The starting design was an 80-residue minibinder that sat against helices and neighbouring loops of bacterial thymidylate synthase.

Target sequence: MDVIDQASQSEELVVNKSKFIGYTLVAQSRSGFLTQVHNIQKKNPGCNHIAFAYQIKTQSGVDSYFNDAGEPSGTAGKPLLNILEMKHITNSGLAVVRFYGGINLGTGGLARAYSKAGMMALSKTKLTPFVSLFYYNLTIKYNMLEIITNVIQKNDGIILDKDFGENVMLLIQLTKEGADEIVMHYPSVSINEREQPS

Starting binder sequence: MEFNTAREALKFLLSQAFGMEPEKFGDDEIILESGKNPVTFAGEKFDSVEELMDEHFGPGNYPPKVAEAIRQFNRLPEAE

Computed backbone of the complex, before any changes:
């Protein structure tokens, strides 16, 4: 799966006097995404609708969501989610603001307009590979610190904390592949996955 | 998947582009002229179904079931 590299905003799309403005958003959580949608609404006072969709990678799979924002069912947020699914995009989403122009667009017209505005915003961005990082506690002997640090760095890992007691205790972020390498090649290292620290 | 008419195939194609059920696209939104070309969708005219689908998928970038539905669209009658 890929992630959108940055937040963006489309030019105005005008369809039968309605105006649509598309946005890309990058988010690690539903609440983070929804906060950004709220900020878009503040930037667009008087908009009639702000439809959106996101996908966020979780431990159990991909959390997919859309909101039609009062448009007829499936005509606004659903086309935006379809873009994310077809392009295999995660930890990102699309939002589209509509200012009603007084002319109804019909089901197909709405779907096309929301999709087009979303794609216009997406065209201003690049897709980069999404890399899942997990949190691990490591307990290692002092003579292993340099070796394990190098394995972590080789696998694009991050050491978040070090505690120097009887052994060295590390809190790290690392790919599953990097953690598996440590388990396979360094059996004296204690490694345990944990949840994100508060 | 097999369609009976070009109109049915087109509703499937639109469902793939927008993630909606085919029956959500009304017959009044779709005008097929002179054996399916040009195609009018939602008040806009396209020289072919490929031109319409390219807007969403990009030229030559069709998922297999989209490509198959386009082939069926081009072979089938407009309506029953």
């Amino acid at each position: 799966m890929d992630v959108i590299d940055q937040a963006s905003q489309s030019e105005e799309l005008v369809v039968n006097k309605s105006k649509f403005i598309g946005y890309t958003l990058v988010a690690q959580s539903r609440s983070g995404f929804l906060t950004q949608v709220h900020n878009i609404q503040k930037k667009n006072p008087g908009c009639n609708h702000i439809a959106f969709a996101y996908q966020i990678k979780t431990q159990s799979g991909v959390d997919s969501y859309f909101n039609d924002a009062g448009e007829p069912s499936g005509t606004a947020g659903k086309p935006l989610l379809n873009i994310l699914e077809m392009k295999h995009i995660t930890n990102s989403g699309l939002a589209v603001v509509r200012f009603y122009g007084g002319i109804n667009l019909g089901t197909g017209g709405l779907a096309r307009a929301y999709s087009k505005a979303g794609m216009m915003a997406l065209s201003k961005t690049k897709l980069t590979p999404f890399v899942s990082l997990f949190y691990y506690n490591l307990t290692i002997k002092y003579n292993m610190l340099e070796i394990i640090t190098n394995v972590i760095q080789k696998n694009d890992g991050i050491i978040l904390d070090k505690d120097f007691g009887e052994n060295v205790m590390l809190l790290i972020q690392l790919t599953k592949e990097g953690a598996d390498e440590i388990v396979m090649h360094y059996p004296s290292v204690s490694i345990n996955e944990r949840e994100q620290p508060s | 998947m097999e369609f009976n008419t070009a109109r049915e195939a087109l509703k499937f194609l639109l469902s793939q582009a927008f993630g909606m059920e085919p029956e959500k696209f009304g017959d009044d939104e779709i005008i097929l002229e002179s054996g399916k070309n040009p195609v009018t969708f939602a008040g806009e005219k396209f020289d072919s179904v490929e031109e319409l689908m390219d807007e969403h998928f990009g030229p030559g970038n069709y998922p297999p079931k989209v490509a198959e539905a386009i082939r069926q669209f081009n072979r089938l009658p407009e309506a029953e």

All structures and effects on binding described here come from computed models of the complex, not from measurement.

From the binder's first helix, F18 rested against target P79, A111, R112 and S115, while Q16 and A17 made backbone hydrogen bonds to target N82. Among the binder's loop residues, M20 lay on target G74, F25 lay on target G108, and E29 hydrogen-bonded to the backbone of target G108 and G109. Binder F41, in the first strand, covered target G108 and R112. That arginine also formed salt bridges with binder E44 in the second strand and E55 in the second helix, from which F57 reached target M86.

Trial 1, F25->L + E55->Y, gave a far poorer predicted binder than the start. The smaller leucine only grazed target G108, and the tyrosine lay against target K116 in place of the salt bridge to R112. Binder E29 gained contact with target G106, but binder M20 left target G74. Either the lost ring or the lost charge could have been responsible.

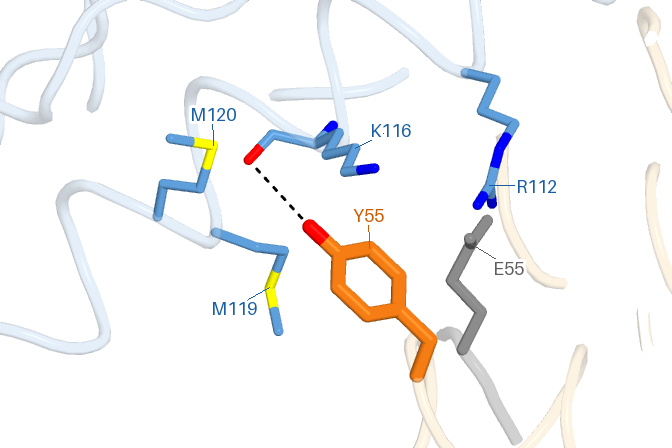
Binder E55->Y with target R112, K116, M119 and M120, showing the old side chain in gray, the new one in orange and target residues in blue. Only one of the repeated predictions is pictured each time, with dashes for its possible hydrogen bonds; the text follows the consensus of the predictions, so the two can differ.

Trial 2, P63->K, left predicted affinity about unchanged. Neither proline nor lysine made a lasting contact with the target from this loop position, and the starting design was kept.

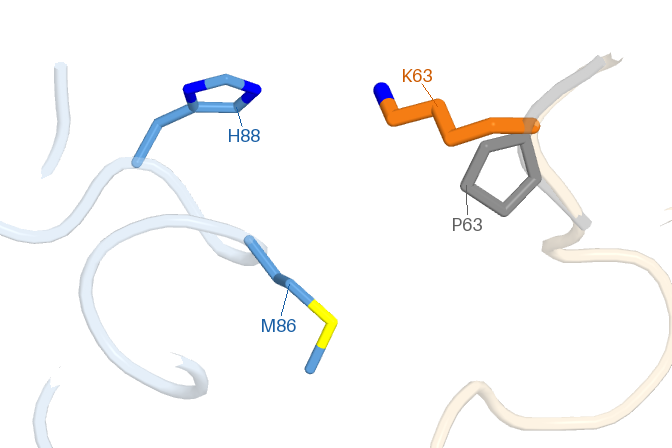
Binder P63->K with target M86 and H88.

In trial 3, F25->M + E44->D, the modelled interface deteriorated sharply. The shorter aspartate still formed a salt bridge with target R112, but methionine did not hold the ring's contact with target G108. Binder M20 shifted from target G74 to G108 and A111, and binder F18 lost target P79. Glycine leaves backbone exposed for a flat ring to lie on, which may explain why both replacements of F25 fared badly, though neither was tested alone.

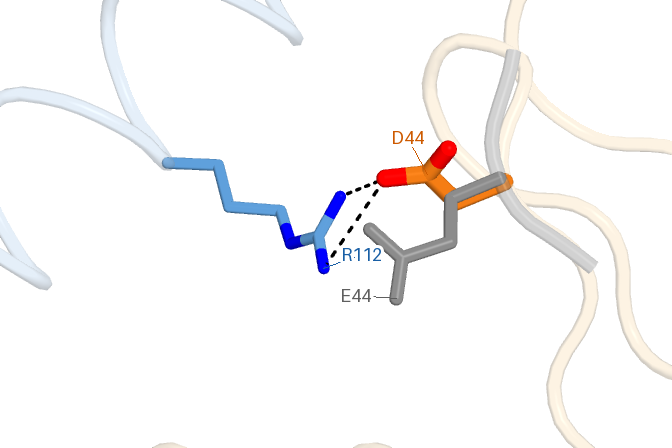
Binder E44->D with target R112.

Trial 4, H56->Y, raised predicted affinity. In the second helix, histidine had only brushed target N82, I83, S115 and M119. Tyrosine packed against target M119 and hydrogen-bonded to R112, so its longer reach probably let the ring meet a nonpolar surface while the hydroxyl found a polar partner. This became the best design so far, and Y56 was carried forward.

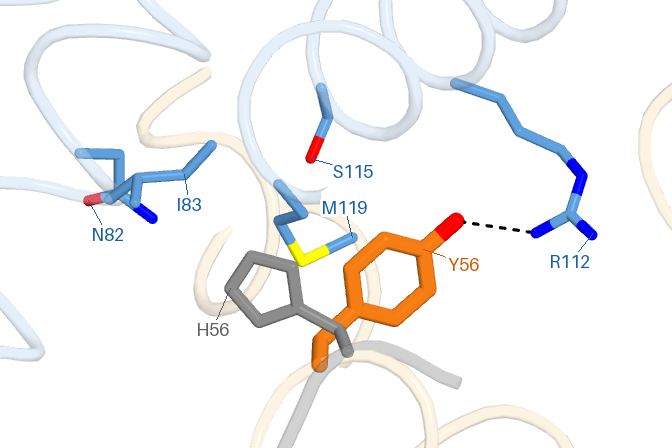
Binder H56->Y with target N82, I83, R112, S115 and M119.

Trial 5, F41->S, was strongly disfavored by the calculation relative to the Y56 design. Phenylalanine had covered target G108 and R112, whereas serine merely skimmed target L105 and G109. Binder M20 and E29 picked up target T107, but E29 lost its hydrogen bond to target G109. A small polar side chain apparently could not replace the ring's broad packing surface.

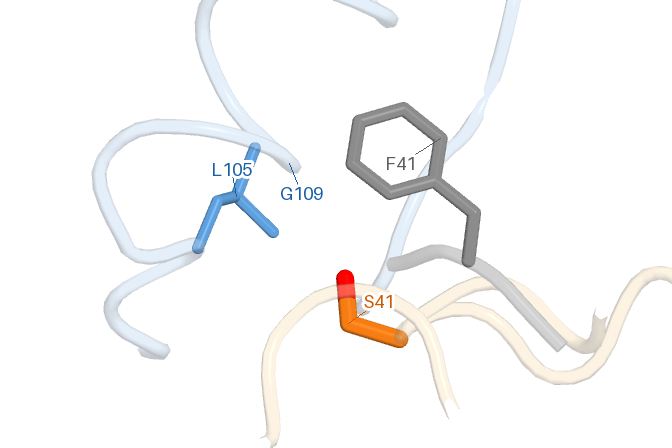
Binder F41->S with target L105 and G109, the old binder laid onto the new pose.

With E29->F + F46->I in trial 6, predicted affinity fell steeply. Phenylalanine could not accept the hydrogen bonds from target G108 and G109 and found no stable contact of its own. In the second strand, binder F46 had leaned on target R112, which isoleucine hardly reached, and binder Y56 also lost its hydrogen bond to that arginine. Both substitutions removed contacts, so their costs cannot be separated.

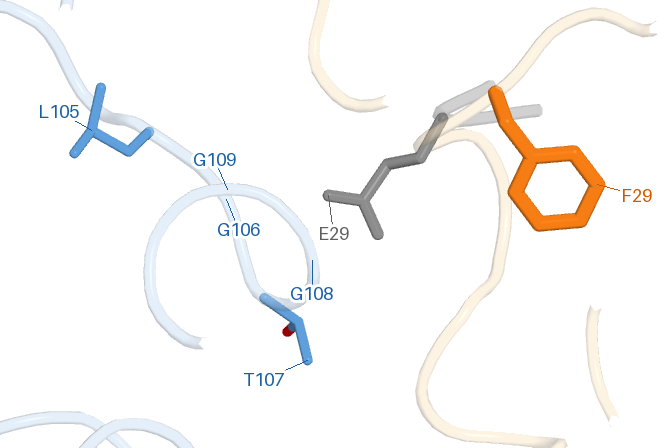
Binder E29->F with target residues L105 to G109.

Trial 7, E55->Q + Y56->N, produced a much poorer predicted binder. Glutamine reduced the salt bridge with target R112 to a hydrogen bond. Asparagine bonded to target S115 but gave up tyrosine's contacts with R112 and M119, and binder E29 lost its bond to target G109. The neutral amides seem to have been a poor exchange for a charge and a ring.

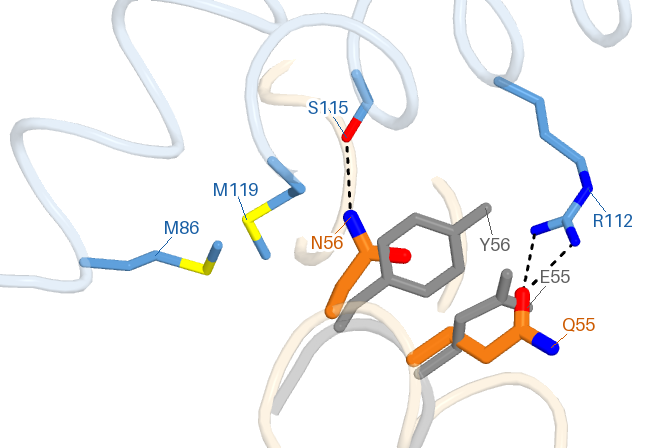
Binder E55->Q + Y56->N with target M86, R112, S115 and M119.

Trial 8, A42->Y, was expected to hurt binding considerably. This loop alanine had lightly touched target G108 and G109, and tyrosine made fuller contact, with target L105 and G109. However, binder F41 came off target G108 and binder F46 came off target R112. The added bulk probably won its contacts at the expense of neighbours that mattered more.

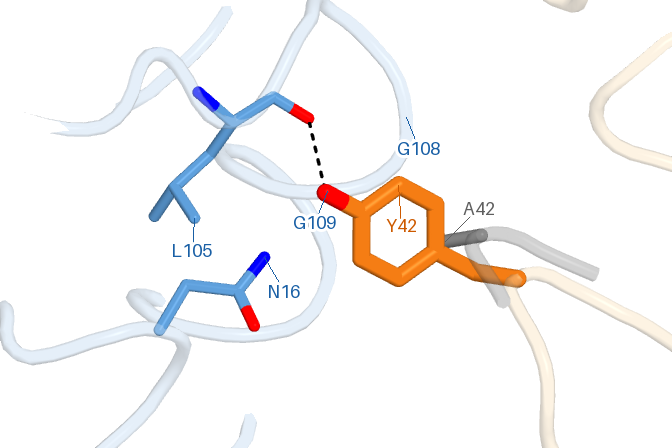
Binder A42->Y with target N16, L105, G108 and G109.

In trial 9, L52->K, the modelled interface deteriorated markedly. The leucine, in the second helix, had scarcely met target R112, and lysine made no persistent contact. Binder A42 and E44 gained some packing, but target R112 lost both its contact with binder F46 and its salt bridge with binder E55. Leucine may have supported those side chains, or the new positive charge may have competed for E55.

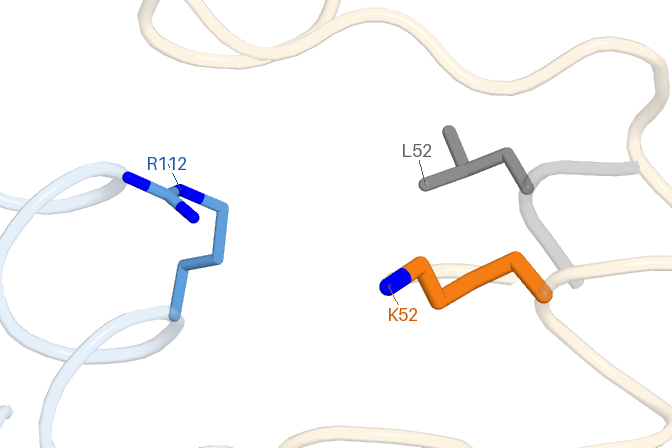
Binder L52->K with target R112.

Trial 10, Q16->R + F46->M, lowered predicted affinity. Arginine preserved the backbone hydrogen bond to target N82, while methionine kept little of phenylalanine's contact with target R112. New contacts from binder F41 and E44 to R112 did not compensate. The missing ring is a plausible cause, although the added charge may also have contributed.

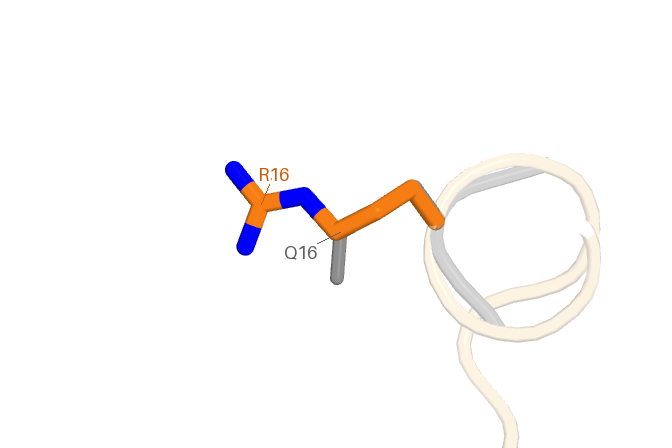
Binder Q16->R, with no target residue near enough to be drawn.

Trial 11, P38->S + P77->A, gave a better predicted binder. Position 38 lies in a loop and position 77 in the third helix, and neither engaged the target steadily before or after. The only gain was binder E29 settling against target G106, so the contacts explain little. Removing prolines might have eased the backbone, especially in the helix. Both substitutions joined Y56 in the best design so far.

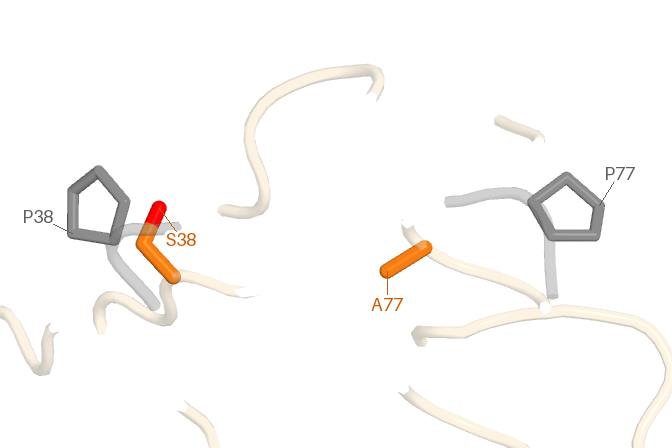
Binder P38->S + P77->A, with no target residue near enough to be drawn.

Trial 12, F46->W + Y56->Q, was disfavored by the calculation against this new design. Binder F46 now only brushed target R112, and tryptophan packed there more fully, but binder F41 lost its own contact with the arginine. Glutamine bonded to target S115 in place of R112 and M119, much as asparagine had. Even a new salt bridge from binder E44 to target K116 did not offset the changes, which may reflect crowding, the missing tyrosine or both.

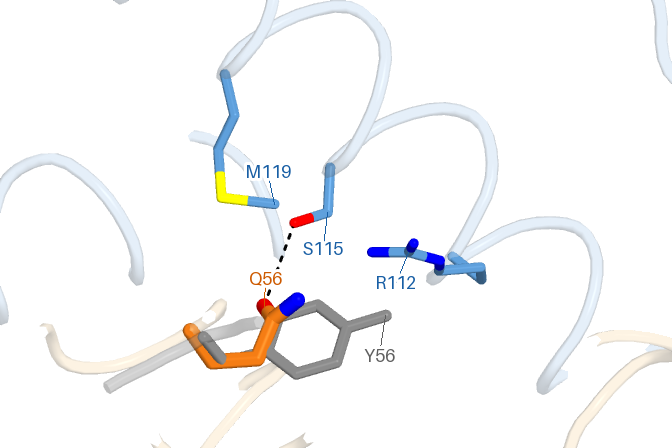
Binder Y56->Q with target R112, S115 and M119.

For trial 13, K24->Y + E55->K, predicted affinity dropped sharply. The variant could not be placed reliably on the target, so its contacts are unknown. Binder K24 had been a loop residue just touching target S73 and T107, whereas binder E55 had paired with target R112. Repulsion between the new lysine and that arginine is a reasonable guess, but the tyrosine cannot be ruled out.

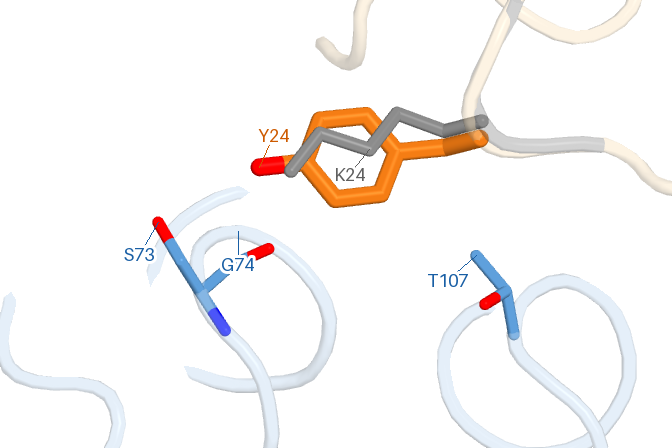
Binder K24->Y with target S73, G74 and T107, the variant laid onto the earlier design's pose.

Trial 14, E21->D + E29->D, made little difference to predicted binding and was not carried forward. Loop position 21 had no lasting target contact with either acid. Binder D29 hydrogen-bonded to and packed against target G108 but no longer engaged G106 or G109. Meanwhile, binder G19 gained a backbone hydrogen bond to target K78, and binder M20 reached target A111, perhaps balancing those losses.

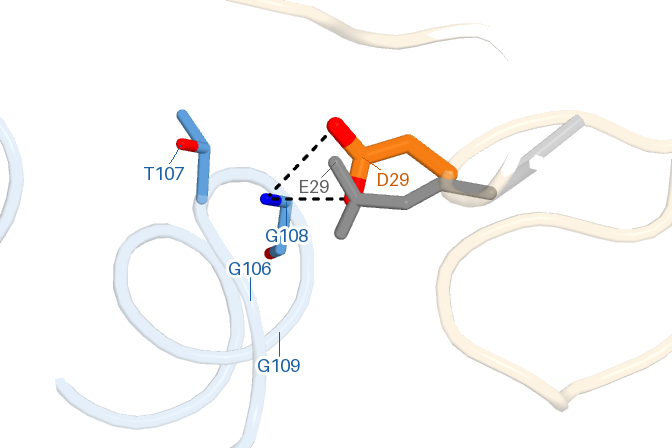
Binder E29->D with target residues G106 to G109.

Trial 15, E29->Y, yielded a far poorer predicted binder. Tyrosine lay against target G106 and G108 and hydrogen-bonded to the backbone of T107, but glutamate's bonds to target G108 and G109 were gone. These glycines sit at the start of a helix, where exposed backbone NH groups suit a negative charge. That would explain why the aspartate variant was tolerated and both aromatic variants were not.

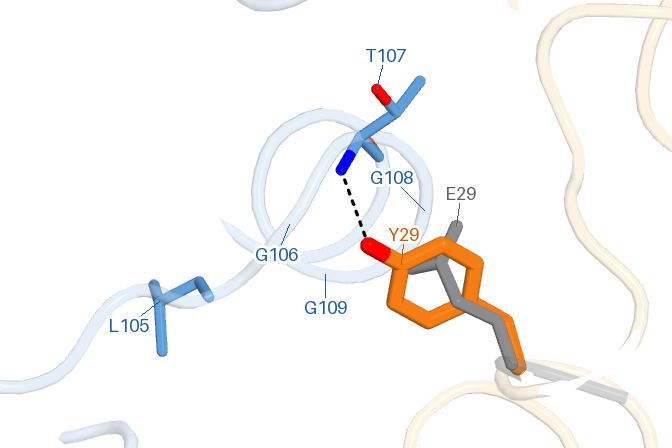
Binder E29->Y with target residues L105 to G109.

The best design overall came from trial 11 and carried P38->S + H56->Y + P77->A. It was a far better predicted binder than the start, with a confidently modelled interface.

Final binder sequence: MEFNTAREALKFLLSQAFGMEPEKFGDDEIILESGKNSVTFAGEKFDSVEELMDEYFGPGNYPPKVAEAIRQFNRLAEAE

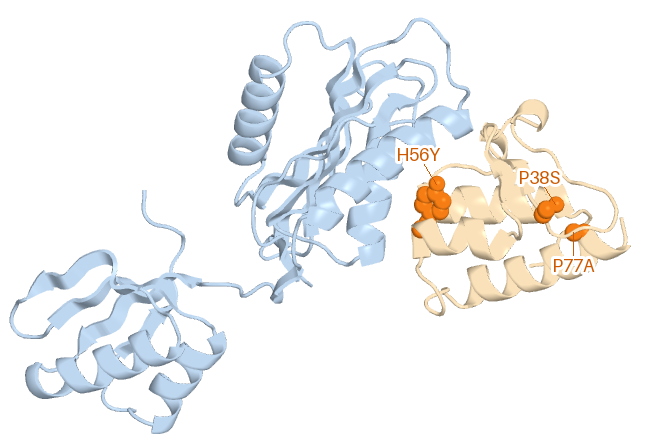
The whole final complex, with the target in pale blue, the binder in pale orange and side chains that differ from the start as orange spheres.

On this target, the predictions favor a binder that surrounds target R112 with acids at binder positions 44 and 55, phenylalanine at 41, and a tyrosine at 56 that also reaches target M119. At the glycine-rich helix start around target G108, they favor an acid at binder position 29 and probably a flat ring at 25. Binder F18, M20 and F57 and the backbone bonds to target N82 complete the modelled interface, though their importance was not isolated. Around these contacts, the calculations favor keeping binder A42, L52 and probably F46, and replacing the prolines at 38 and 77 together. They argue against removing the acids or rings, placing positive charge near target R112, and adding bulk that gains a contact by displacing established ones.